Researcher: The target is a KTSC domain-containing protein from Eubacteriales.

Target sequence: MTIIDKIYDLTYNEILTPYNLIDNLKLDNYHEIKYAKNNDGIIAEVICDVSQTRTSFYYQFNFDNFLNEIYYFEGNVKEYLFNRSAELSNLRSKFINTENCV

Starting binder: NNDDDETSASKFLRFIFNRLIPMIEAVLEELKDSKRFKKETEEVKKKFDYIKGFKKPDMVSIHQLAVHYVELRRILKKDNQ

Predicted starting complex, target first:
């Protein structure tokens, strides 16, 4: 898959909805999924055990069925597993650098 | 094995899956010389290597990778203390 194809896929492809997370509740270490609406769309808090520590993972969807963010908190620090804007920025930067090959 | 039945949603899942793999590998590289948590690291690596071979990732496997990433990050944090 080329860089341009990846940019196109991130920009225009059909996106996971909050309903796609329901299959995760089938796993033994999952306890609960909480859904809420916020200004950016729908956020899903997936509560599961990481080893023996109860951990919340947040899936931020927009209202157009795009998954925009996956993150968790380590103490007070937000850690991203996926950020669509950052991925697009990174891919666009790679495309420009490839075109300008120095 | 090529999979010609892949939908747009499946392609997006594969993109996320393929982004998480290098993130996990980077943490494993930071832990490669750790003697304090060698056993714990190897146990997570075994689970990760199994999932890494999946040809058709889904939300279940993506979240399992997320769990393994956080496991390894927490091991690294303890190792740096």
């Amino acid at each position: 898959m080329t860089i341009i194809d990846k940019i196109y896929d991130l920009t225009y492809n059909e996106i996971l909805t909050p309903y796609n997370l329901i299959d995760n509740l089938k796993l033994d270490n999952y306890h609960e999924i909480k859904y809420a609406k916020n200004n950016d769309g729908i956020i899903a808090e997936v509560i599961c055990d990481v080893s023996q520590t109860r951990t919340s993972f947040y899936y931020q969807f927009n209202f157009d069925n795009f998954l925009n963010e996956i993150y968790y908190f380590e103490g007070n620090v937000k850690e991203y597993l996926f950020n669509r804007s950052a991925e697009l920025s990174n891919l666009r930067s790679k495309f420009i650098n490839t075109e300008n090959c120095v | 094995n090529n999979d010609d039945d892949e939908t747009s949603a499946s392609k997006f899942l594969r993109f996320i899956f393929n982004r998480l793999i290098p993130m996990i590998e980077a943490v494993l590289e930071e832990l490669k010389d750790s003697k304090r948590f060698k056993k714990e690291t190897e146990e997570v690596k075994k689970k990760f290597d199994y999932i890494k071979g999946f040809k058709k990732p889904d939300m279940v496997s993506i979240h399992q990778l997320a769990v393994h990433y956080v496991e390894l990050r927490r091991i690294l944090k303890k190792d740096n203390q």

Modeller: Nothing here is measured; every structure and every effect on binding is a prediction.

Researcher: The first swap is alanine 9 to glutamine, in the binder's helix 1, where Ala9 grazes the target's Glu14. Is this design predicted to bind better, worse or the same?

Modeller: Better, so it becomes the parent sequence. Gln9 lightly brushes the target's Glu14, Ile15, Leu16 and Asn20. A longer polar side chain may suit this partly polar loop, though such faint contacts, with others lost elsewhere, explain little.

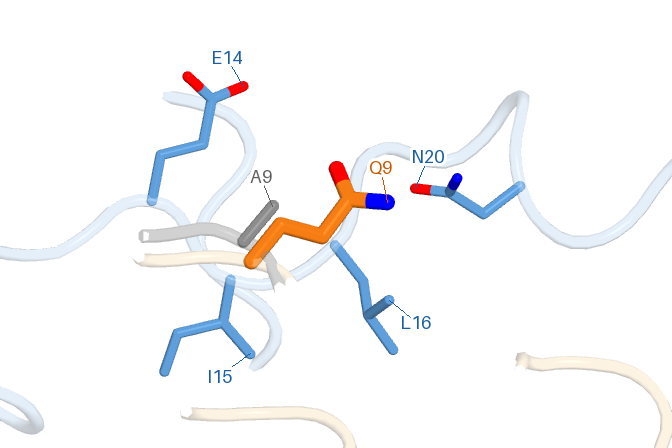
Alanine 9 to glutamine, with the old side chain gray, the new one orange and the target's Glu14, Ile15, Leu16 and Asn20 blue. Each close-up shows one of several predicted models, with close polar atoms joined by dashes; the text goes by what most predictions agree on, which may be fewer bonds.

Researcher: Next come phenylalanine 12 to methionine, isoleucine 16 to asparagine and, in helix 3, valine 70 to histidine. On the target, Phe12 touches Leu10, Ile15, Leu16 and Phe82, Ile16 meets Phe82, and Val70 meets Val50, Phe57 and Tyr72. Do these enhance predicted binding?

Modeller: No, they greatly reduce it, and no reliable pose emerges. Polar groups against hydrophobic surfaces are a plausible cause, but the swaps cannot be separated.

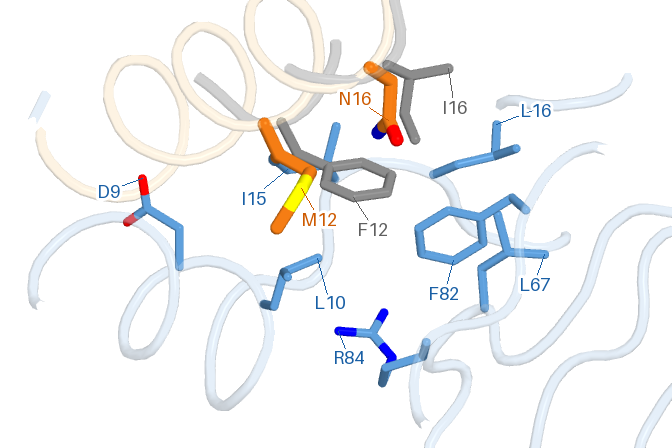
Phenylalanine 12 to methionine and isoleucine 16 to asparagine, with the target's Leu10, Ile15, Leu16 and Phe82.

Researcher: The binder's Leu20 rests on the target's Leu81. Tell me whether leucine 20 to tyrosine gains or loses affinity.

Modeller: It loses predicted affinity. Tyr20 still reaches Leu81, but the binder's Met23 no longer does, and some helix 3 contacts go too. The ring may crowd its neighbours.

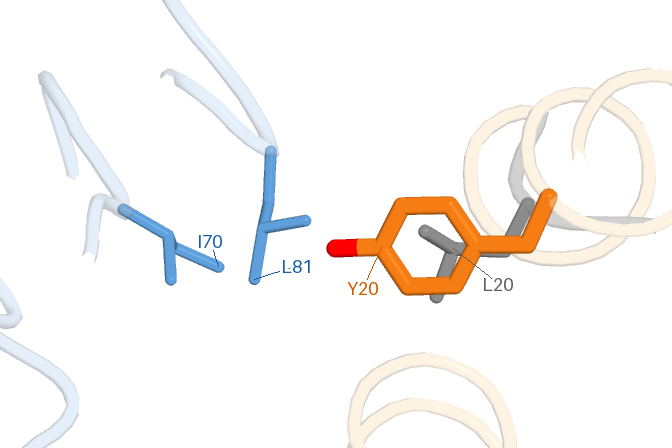
Leucine 20 to tyrosine, beside the target's Ile70 and Leu81.

Researcher: In helix 3, Arg74 hydrogen-bonds to the target's Thr55 and forms a salt bridge with the target's Glu74. True or false: arginine 74 to tryptophan would outperform the parent sequence.

Modeller: False, it is expected to underperform. Trp74 lies against the target's Val50 and Thr53 and hydrogen-bonds to its Glu74. That apparently cannot repay the lost charge pairing and Thr55 bond.

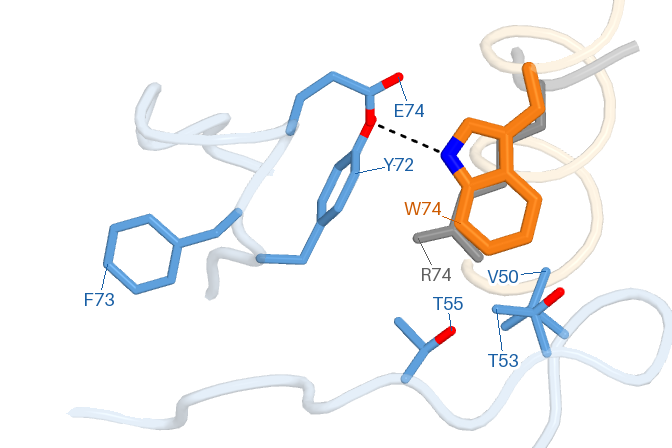
Arginine 74 to tryptophan, with the target's Val50, Thr53, Thr55 and Glu74.

Researcher: Take methionine 23 to tyrosine, glutamate 71 to tyrosine and arginine 74 to asparagine. Met23 touches the target's Leu81, Glu71 touches its Val50 and hydrogen-bonds to its Ser51, and Arg74 holds its Thr55 and Glu74. Is this a stronger binder?

Modeller: No, it is predicted to be much weaker. Tyr23 keeps Leu81, Tyr71 leans on Ser51 without the hydrogen bond, and Asn74 finds no lasting partner. The binder's Arg73 picks up the target's Glu74, but the lost polar bonds may together outweigh that.

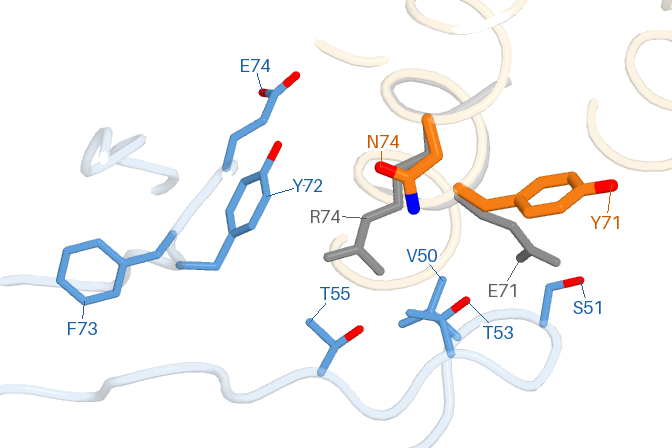
Arginine 74 to asparagine and glutamate 71 to tyrosine, with the target's Val50, Ser51, Thr55 and Glu74.

Researcher: Ala66, in helix 3, sits against the target's Phe57. Does alanine 66 to methionine reduce binding?

Modeller: No, predicted binding holds about level, and the parent sequence stays. Met66 keeps Phe57 and reaches the target's Ile70 and Leu81. There seems to be room for a larger hydrophobic group, but contacts lost at binder positions 60, 63 and 64 may cancel the benefit.

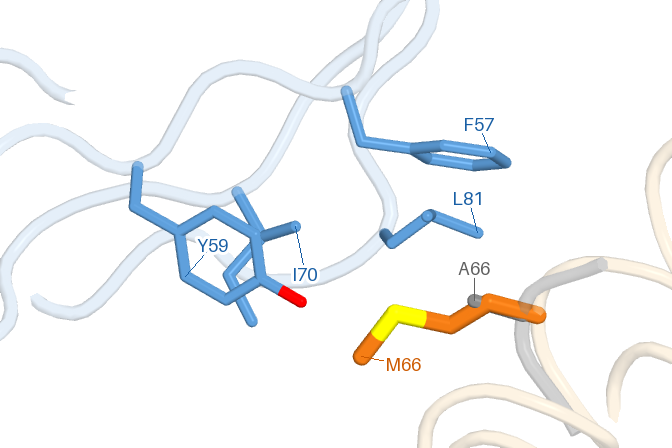
Alanine 66 to methionine, among the target's Phe57, Tyr59, Ile70 and Leu81.

Researcher: Consider glutamine 9 to aspartate, phenylalanine 12 to methionine and arginine 74 to methionine. Gln9 skims the target's Glu14 loop, Phe12 lies on the patch around its Leu16 and Phe82, and Arg74 binds its Thr55 and Glu74. Better, worse or the same?

Modeller: Worse, by prediction. Asp9 only grazes the like-charged Glu14. Met12 touches the target's Asp9, Leu10, Asn13 and Ile15 but leaves Leu16 and Phe82, while Met74 trades polar bonds for the target's Val50 and Thr53. Any of these could contribute.

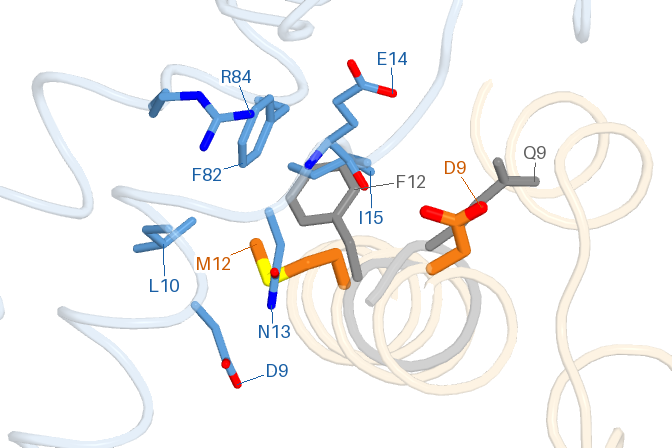
Phenylalanine 12 to methionine and glutamine 9 to aspartate, with the target's Leu10, Asn13, Glu14, Ile15 and Phe82.

Researcher: What about methionine 23 to valine, histidine 63 to leucine and arginine 74 to lysine? On the target, Met23 meets Leu81 and Arg74 holds Thr55 and Glu74, while His63, in helix 3, touches Asn24, Val46 and Phe57 and hydrogen-bonds to Tyr30 and Tyr59. Is binding enhanced?

Modeller: No, predicted binding falls sharply, with no trustworthy placement of the binder. Leucine cannot hydrogen-bond to the tyrosines, which may matter, but the other swaps could share the blame.

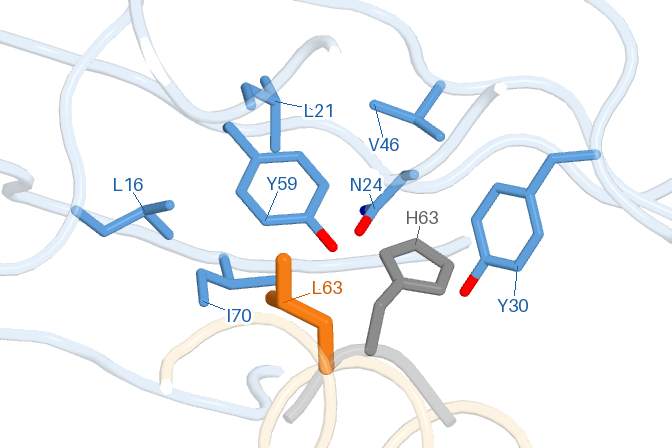
Histidine 63 to leucine, with the target's Asn24, Tyr30, Val46 and Tyr59.

Researcher: Now glutamate 71 to leucine, arginine 74 to alanine and lysine 77 to arginine. On the target, Glu71 meets Val50 and Ser51, Arg74 binds Thr55 and Glu74, and Lys77 hardly reaches Glu74. Is affinity gained or lost?

Modeller: A great deal of predicted affinity is lost. Leu71 keeps only Val50, and Ala74 makes no stable contact. The binder's Arg77 and Arg73 both pair with the target's Glu74, so nearby charge seems insufficient when the Ser51 and Thr55 bonds are gone.

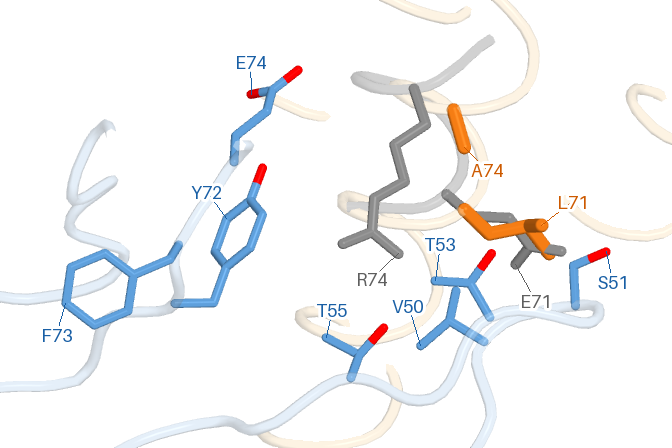
Arginine 74 to alanine and glutamate 71 to leucine, with the target's Val50, Ser51, Thr55 and Glu74.

Researcher: The binder's Gln9 brushes the target's Glu14, Ile15, Leu16 and Asn20. True or false: glutamine 9 to methionine would beat the parent sequence.

Modeller: False, it is modelled to bind less well. Met9 settles on Leu16 alone. Since glutamine also beats alanine, its combination of reach and a polar tip may be what suits this spot.

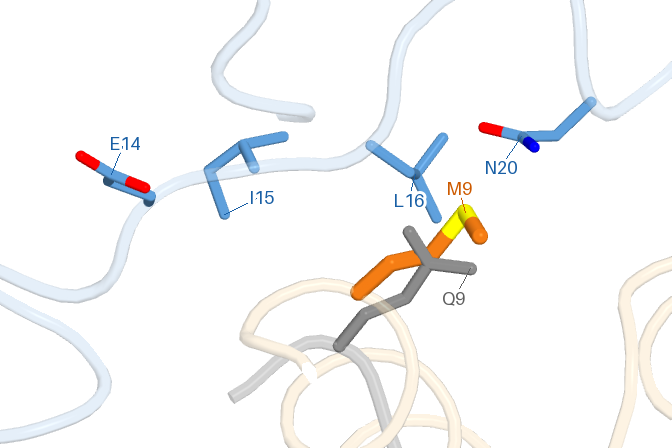
Glutamine 9 to methionine, beside the target's Glu14, Ile15, Leu16 and Asn20.

Researcher: Arg19, in helix 1, forms a salt bridge with the target's Glu87. Does arginine 19 to phenylalanine make a stronger binder?

Modeller: No, the prediction is roughly equivalent, so the swap is not kept. Phe19 lies against the target's Phe82 and Glu87. Aromatic packing may make up for the missing salt bridge.

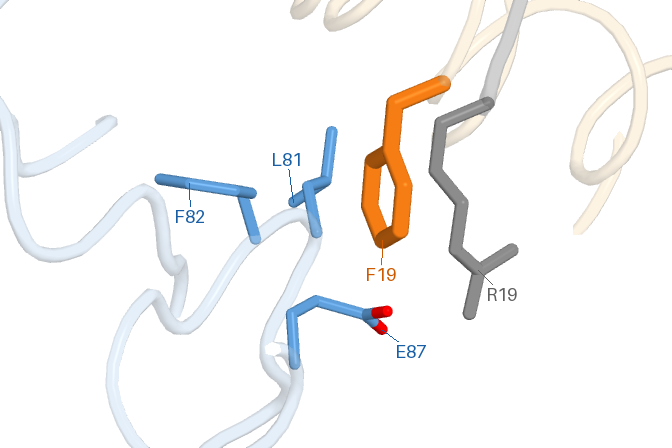
Arginine 19 to phenylalanine, with the target's Leu81, Phe82 and Glu87.

Researcher: Arg73, in helix 3, pairs with the target's Glu79. Does arginine 73 to glutamine reduce binding?

Modeller: Yes, the model predicts a reduction. Gln73 has no consistent target contact. Being shorter and neutral, it cannot replace the salt bridge, which probably explains the drop.

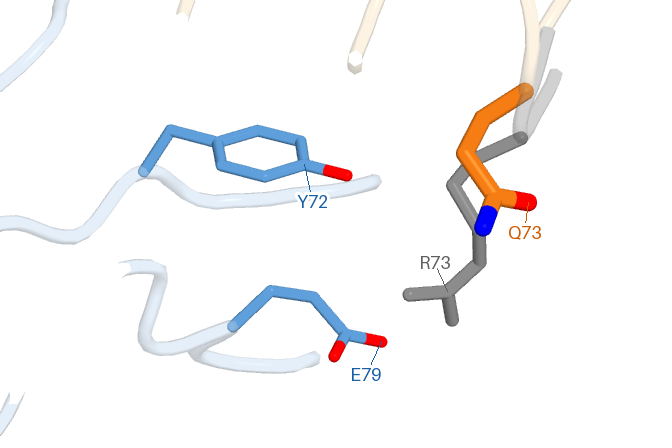
Arginine 73 to glutamine, near the target's Tyr72 and Glu79.

Researcher: Val67, in helix 3, nestles against the target's Val50 and Phe57. Is valine 67 to glutamine better, worse or the same?

Modeller: Far worse in the prediction. Gln67 hydrogen-bonds to the target's Asn29 and Tyr30 and touches its Cys48 and Val50, but leaves Phe57. The binder's Gln64 and Glu71 lose packing too. A compact hydrophobic fit seems worth more here than new hydrogen bonds.

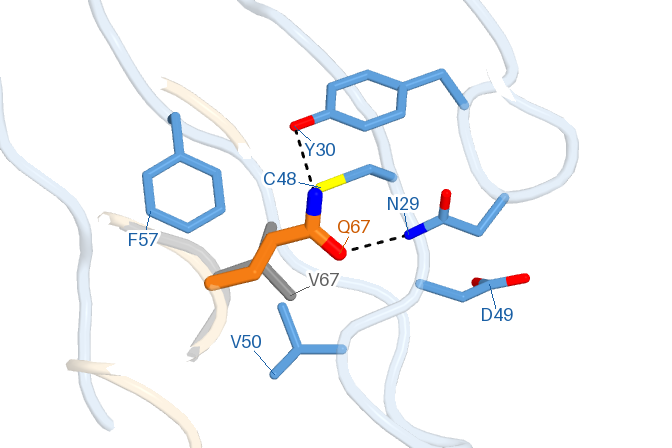
Valine 67 to glutamine, with the target's Asn29, Tyr30, Cys48, Val50 and Phe57.

Researcher: Back in helix 1, Met23 rests on the target's Leu81. Does methionine 23 to phenylalanine enhance binding?

Modeller: No, it lowers predicted binding. Phe23 scarcely reaches Leu81. Flexible methionine probably adapts to this surface more easily than a rigid ring.

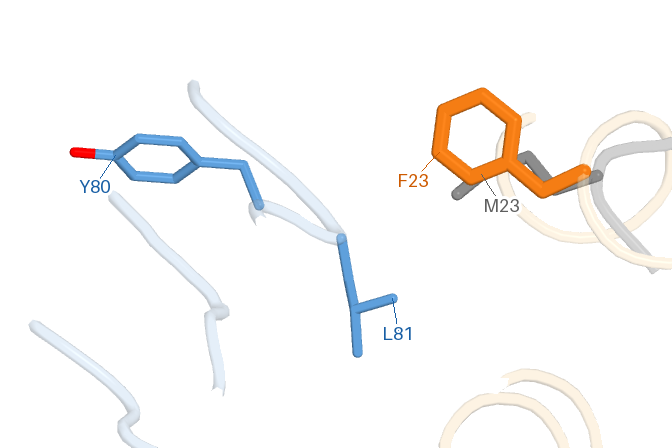
Methionine 23 to phenylalanine, beside the target's Tyr80 and Leu81.

Researcher: Val60, in helix 3, touches the target's Asp23, Asn24 and Leu27. Does valine 60 to isoleucine gain or lose affinity?

Modeller: It loses computed affinity. Ile60 keeps Asp23 and Leu27 but gives up Asn24, suggesting that even one extra carbon disturbs the fit.

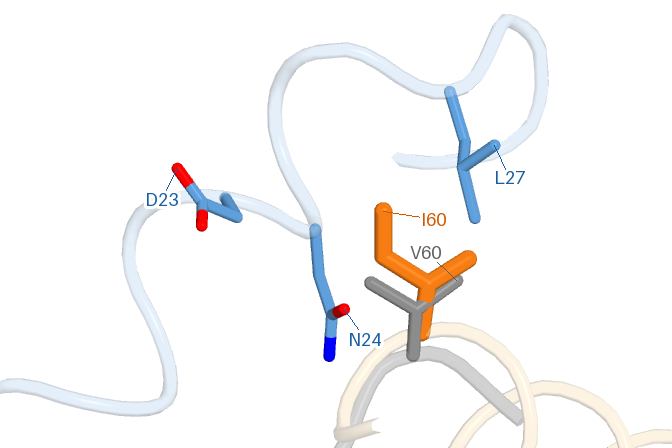
Valine 60 to isoleucine, with the target's Asp23, Asn24 and Leu27.

Researcher: Phe15, in helix 1, lies on the target's Leu10. True or false: phenylalanine 15 to aspartate would outperform the parent sequence.

Modeller: False, it is predicted to fall short. Asp15 leaves Leu10 and only skims the target's Met1. A small carboxylate is presumably poor cover for a hydrophobic surface.

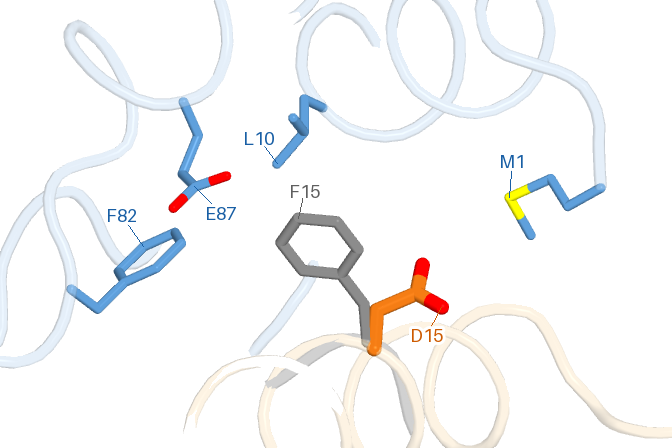
Phenylalanine 15 to aspartate, with the target's Met1, Leu10, Phe82 and Glu87.

Researcher: The binder's His63 touches the target's Asn24, Val46 and Phe57 and hydrogen-bonds to its Tyr30 and Tyr59. Does histidine 63 to glutamine give a stronger binder?

Modeller: Yes, it is predicted to be stronger and becomes the parent sequence. Gln63 keeps the Tyr59 bond and still touches Asn24, Tyr30 and Phe57, while the binder's Gln64 takes over the bond to Tyr30. A flexible amide may satisfy this polar spot while letting the binder seat better, as Phe12 and Phe15 also gain contacts.

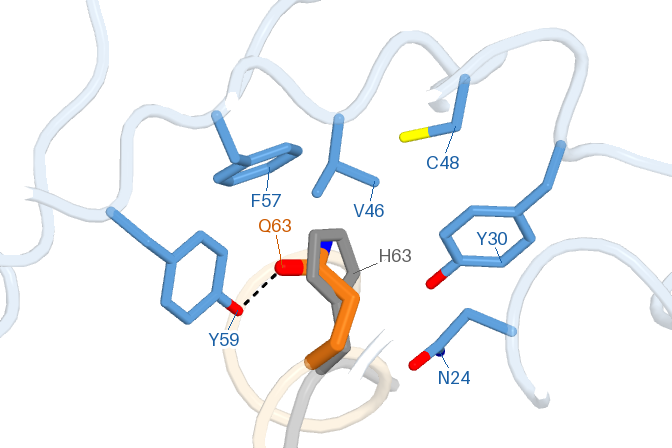
Histidine 63 to glutamine, among the target's Asn24, Tyr30, Val46, Phe57 and Tyr59.

Researcher: Take arginine 19 to phenylalanine, glutamine 64 to histidine and alanine 66 to threonine. On the target, Arg19 pairs with Glu87, Gln64 touches Leu27 and hydrogen-bonds to Tyr30, and Ala66 meets Phe57. Do these reduce binding?

Modeller: Yes, predicted binding drops steeply. Phe19 lies on the target's Phe82 and Glu87, His64 only grazes Leu27 and Tyr30, and Thr66 touches Phe57 and the target's Leu81. Phe19 alone is neutral in the earlier parent sequence, so suspicion falls on the lost Tyr30 bond or the hydroxyl in a hydrophobic patch.

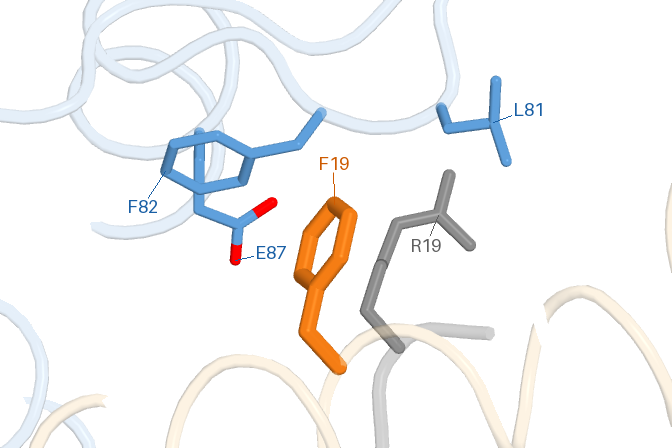
Arginine 19 to phenylalanine, beside the target's Leu81, Phe82 and Glu87.

Researcher: Consider lysine 11 to arginine, methionine 59 to glutamine and alanine 66 to leucine. On the target, helix 1's Lys11 grazes Met1 and Asp9, helix 3's Met59 touches Leu16, Asn20, Leu21 and Tyr59, and Ala66 meets Phe57. Better, worse or the same?

Modeller: Better, as predicted, and the swaps are kept. Arg11 reaches the target's Asn13, Gln59 keeps Asn20 and hydrogen-bonds to the target's Asp23, and Leu66 spans the target's Phe57, Ile70 and Leu81. Methionine at 66 makes the same contacts without a gain, so that packing may not be the explanation, and no single swap can take the credit.

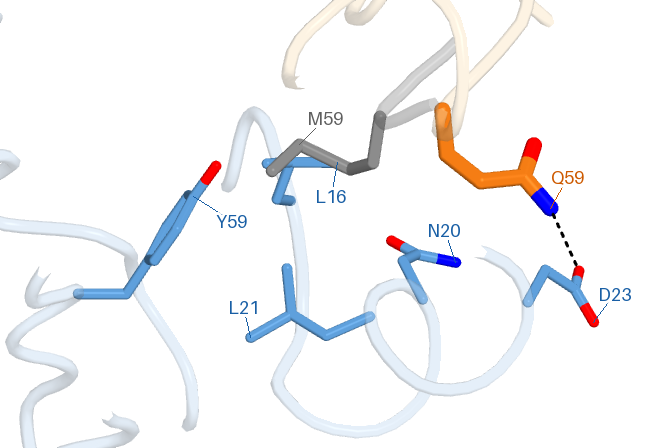
Methionine 59 to glutamine, with the target's Leu16, Asn20, Leu21, Asp23 and Tyr59.

Researcher: Which design is best overall?

Modeller: That last one, carrying Gln9, Arg11, Gln59, Gln63 and Leu66. It is predicted to bind far better than the starting binder, with a confidently modelled interface.

Final sequence: NNDDDETSQSRFLRFIFNRLIPMIEAVLEELKDSKRFKKETEEVKKKFDYIKGFKKPDQVSIQQLLVHYVELRRILKKDNQ

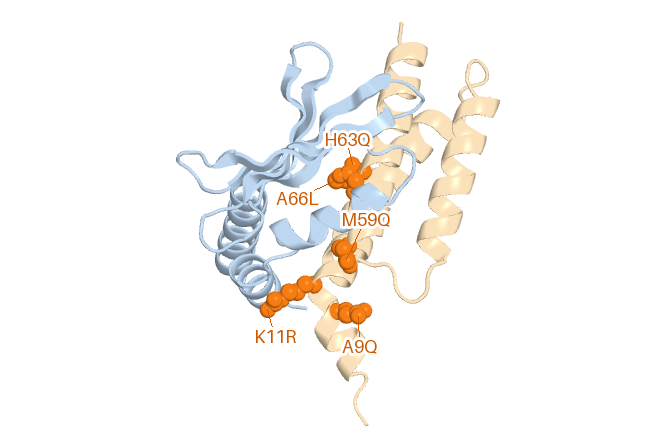
The final complex, with the target pale blue, the binder pale orange and the side chains that differ from the start as orange spheres.

Researcher: What does this target want from a binder?

Modeller: The predictions favor a helix 3 with hydrophobic side chains against the target's strands: Val67 and Val70 on the target's Val50 and Phe57, with room for leucine at binder position 66. Polar residues flank them. Glutamine at 63 bonds to the target's Tyr59, and Arg73 and Arg74 pair with the target's Glu79 and Glu74. The bonds from Gln59 to the target's Asp23 and from Glu71 to its Ser51 may help, though neither is isolated.

In helix 1, the predictions favor glutamine at 9 and keeping Phe12 and Phe15 on the patch around the target's Ile15, Leu16 and Phe82, while position 19 tolerates arginine or phenylalanine. They argue against rings at binder positions 20 and 23, extra bulk at 60, aspartate at 15, glutamine at 67 and removing the positive charge at 73 or 74.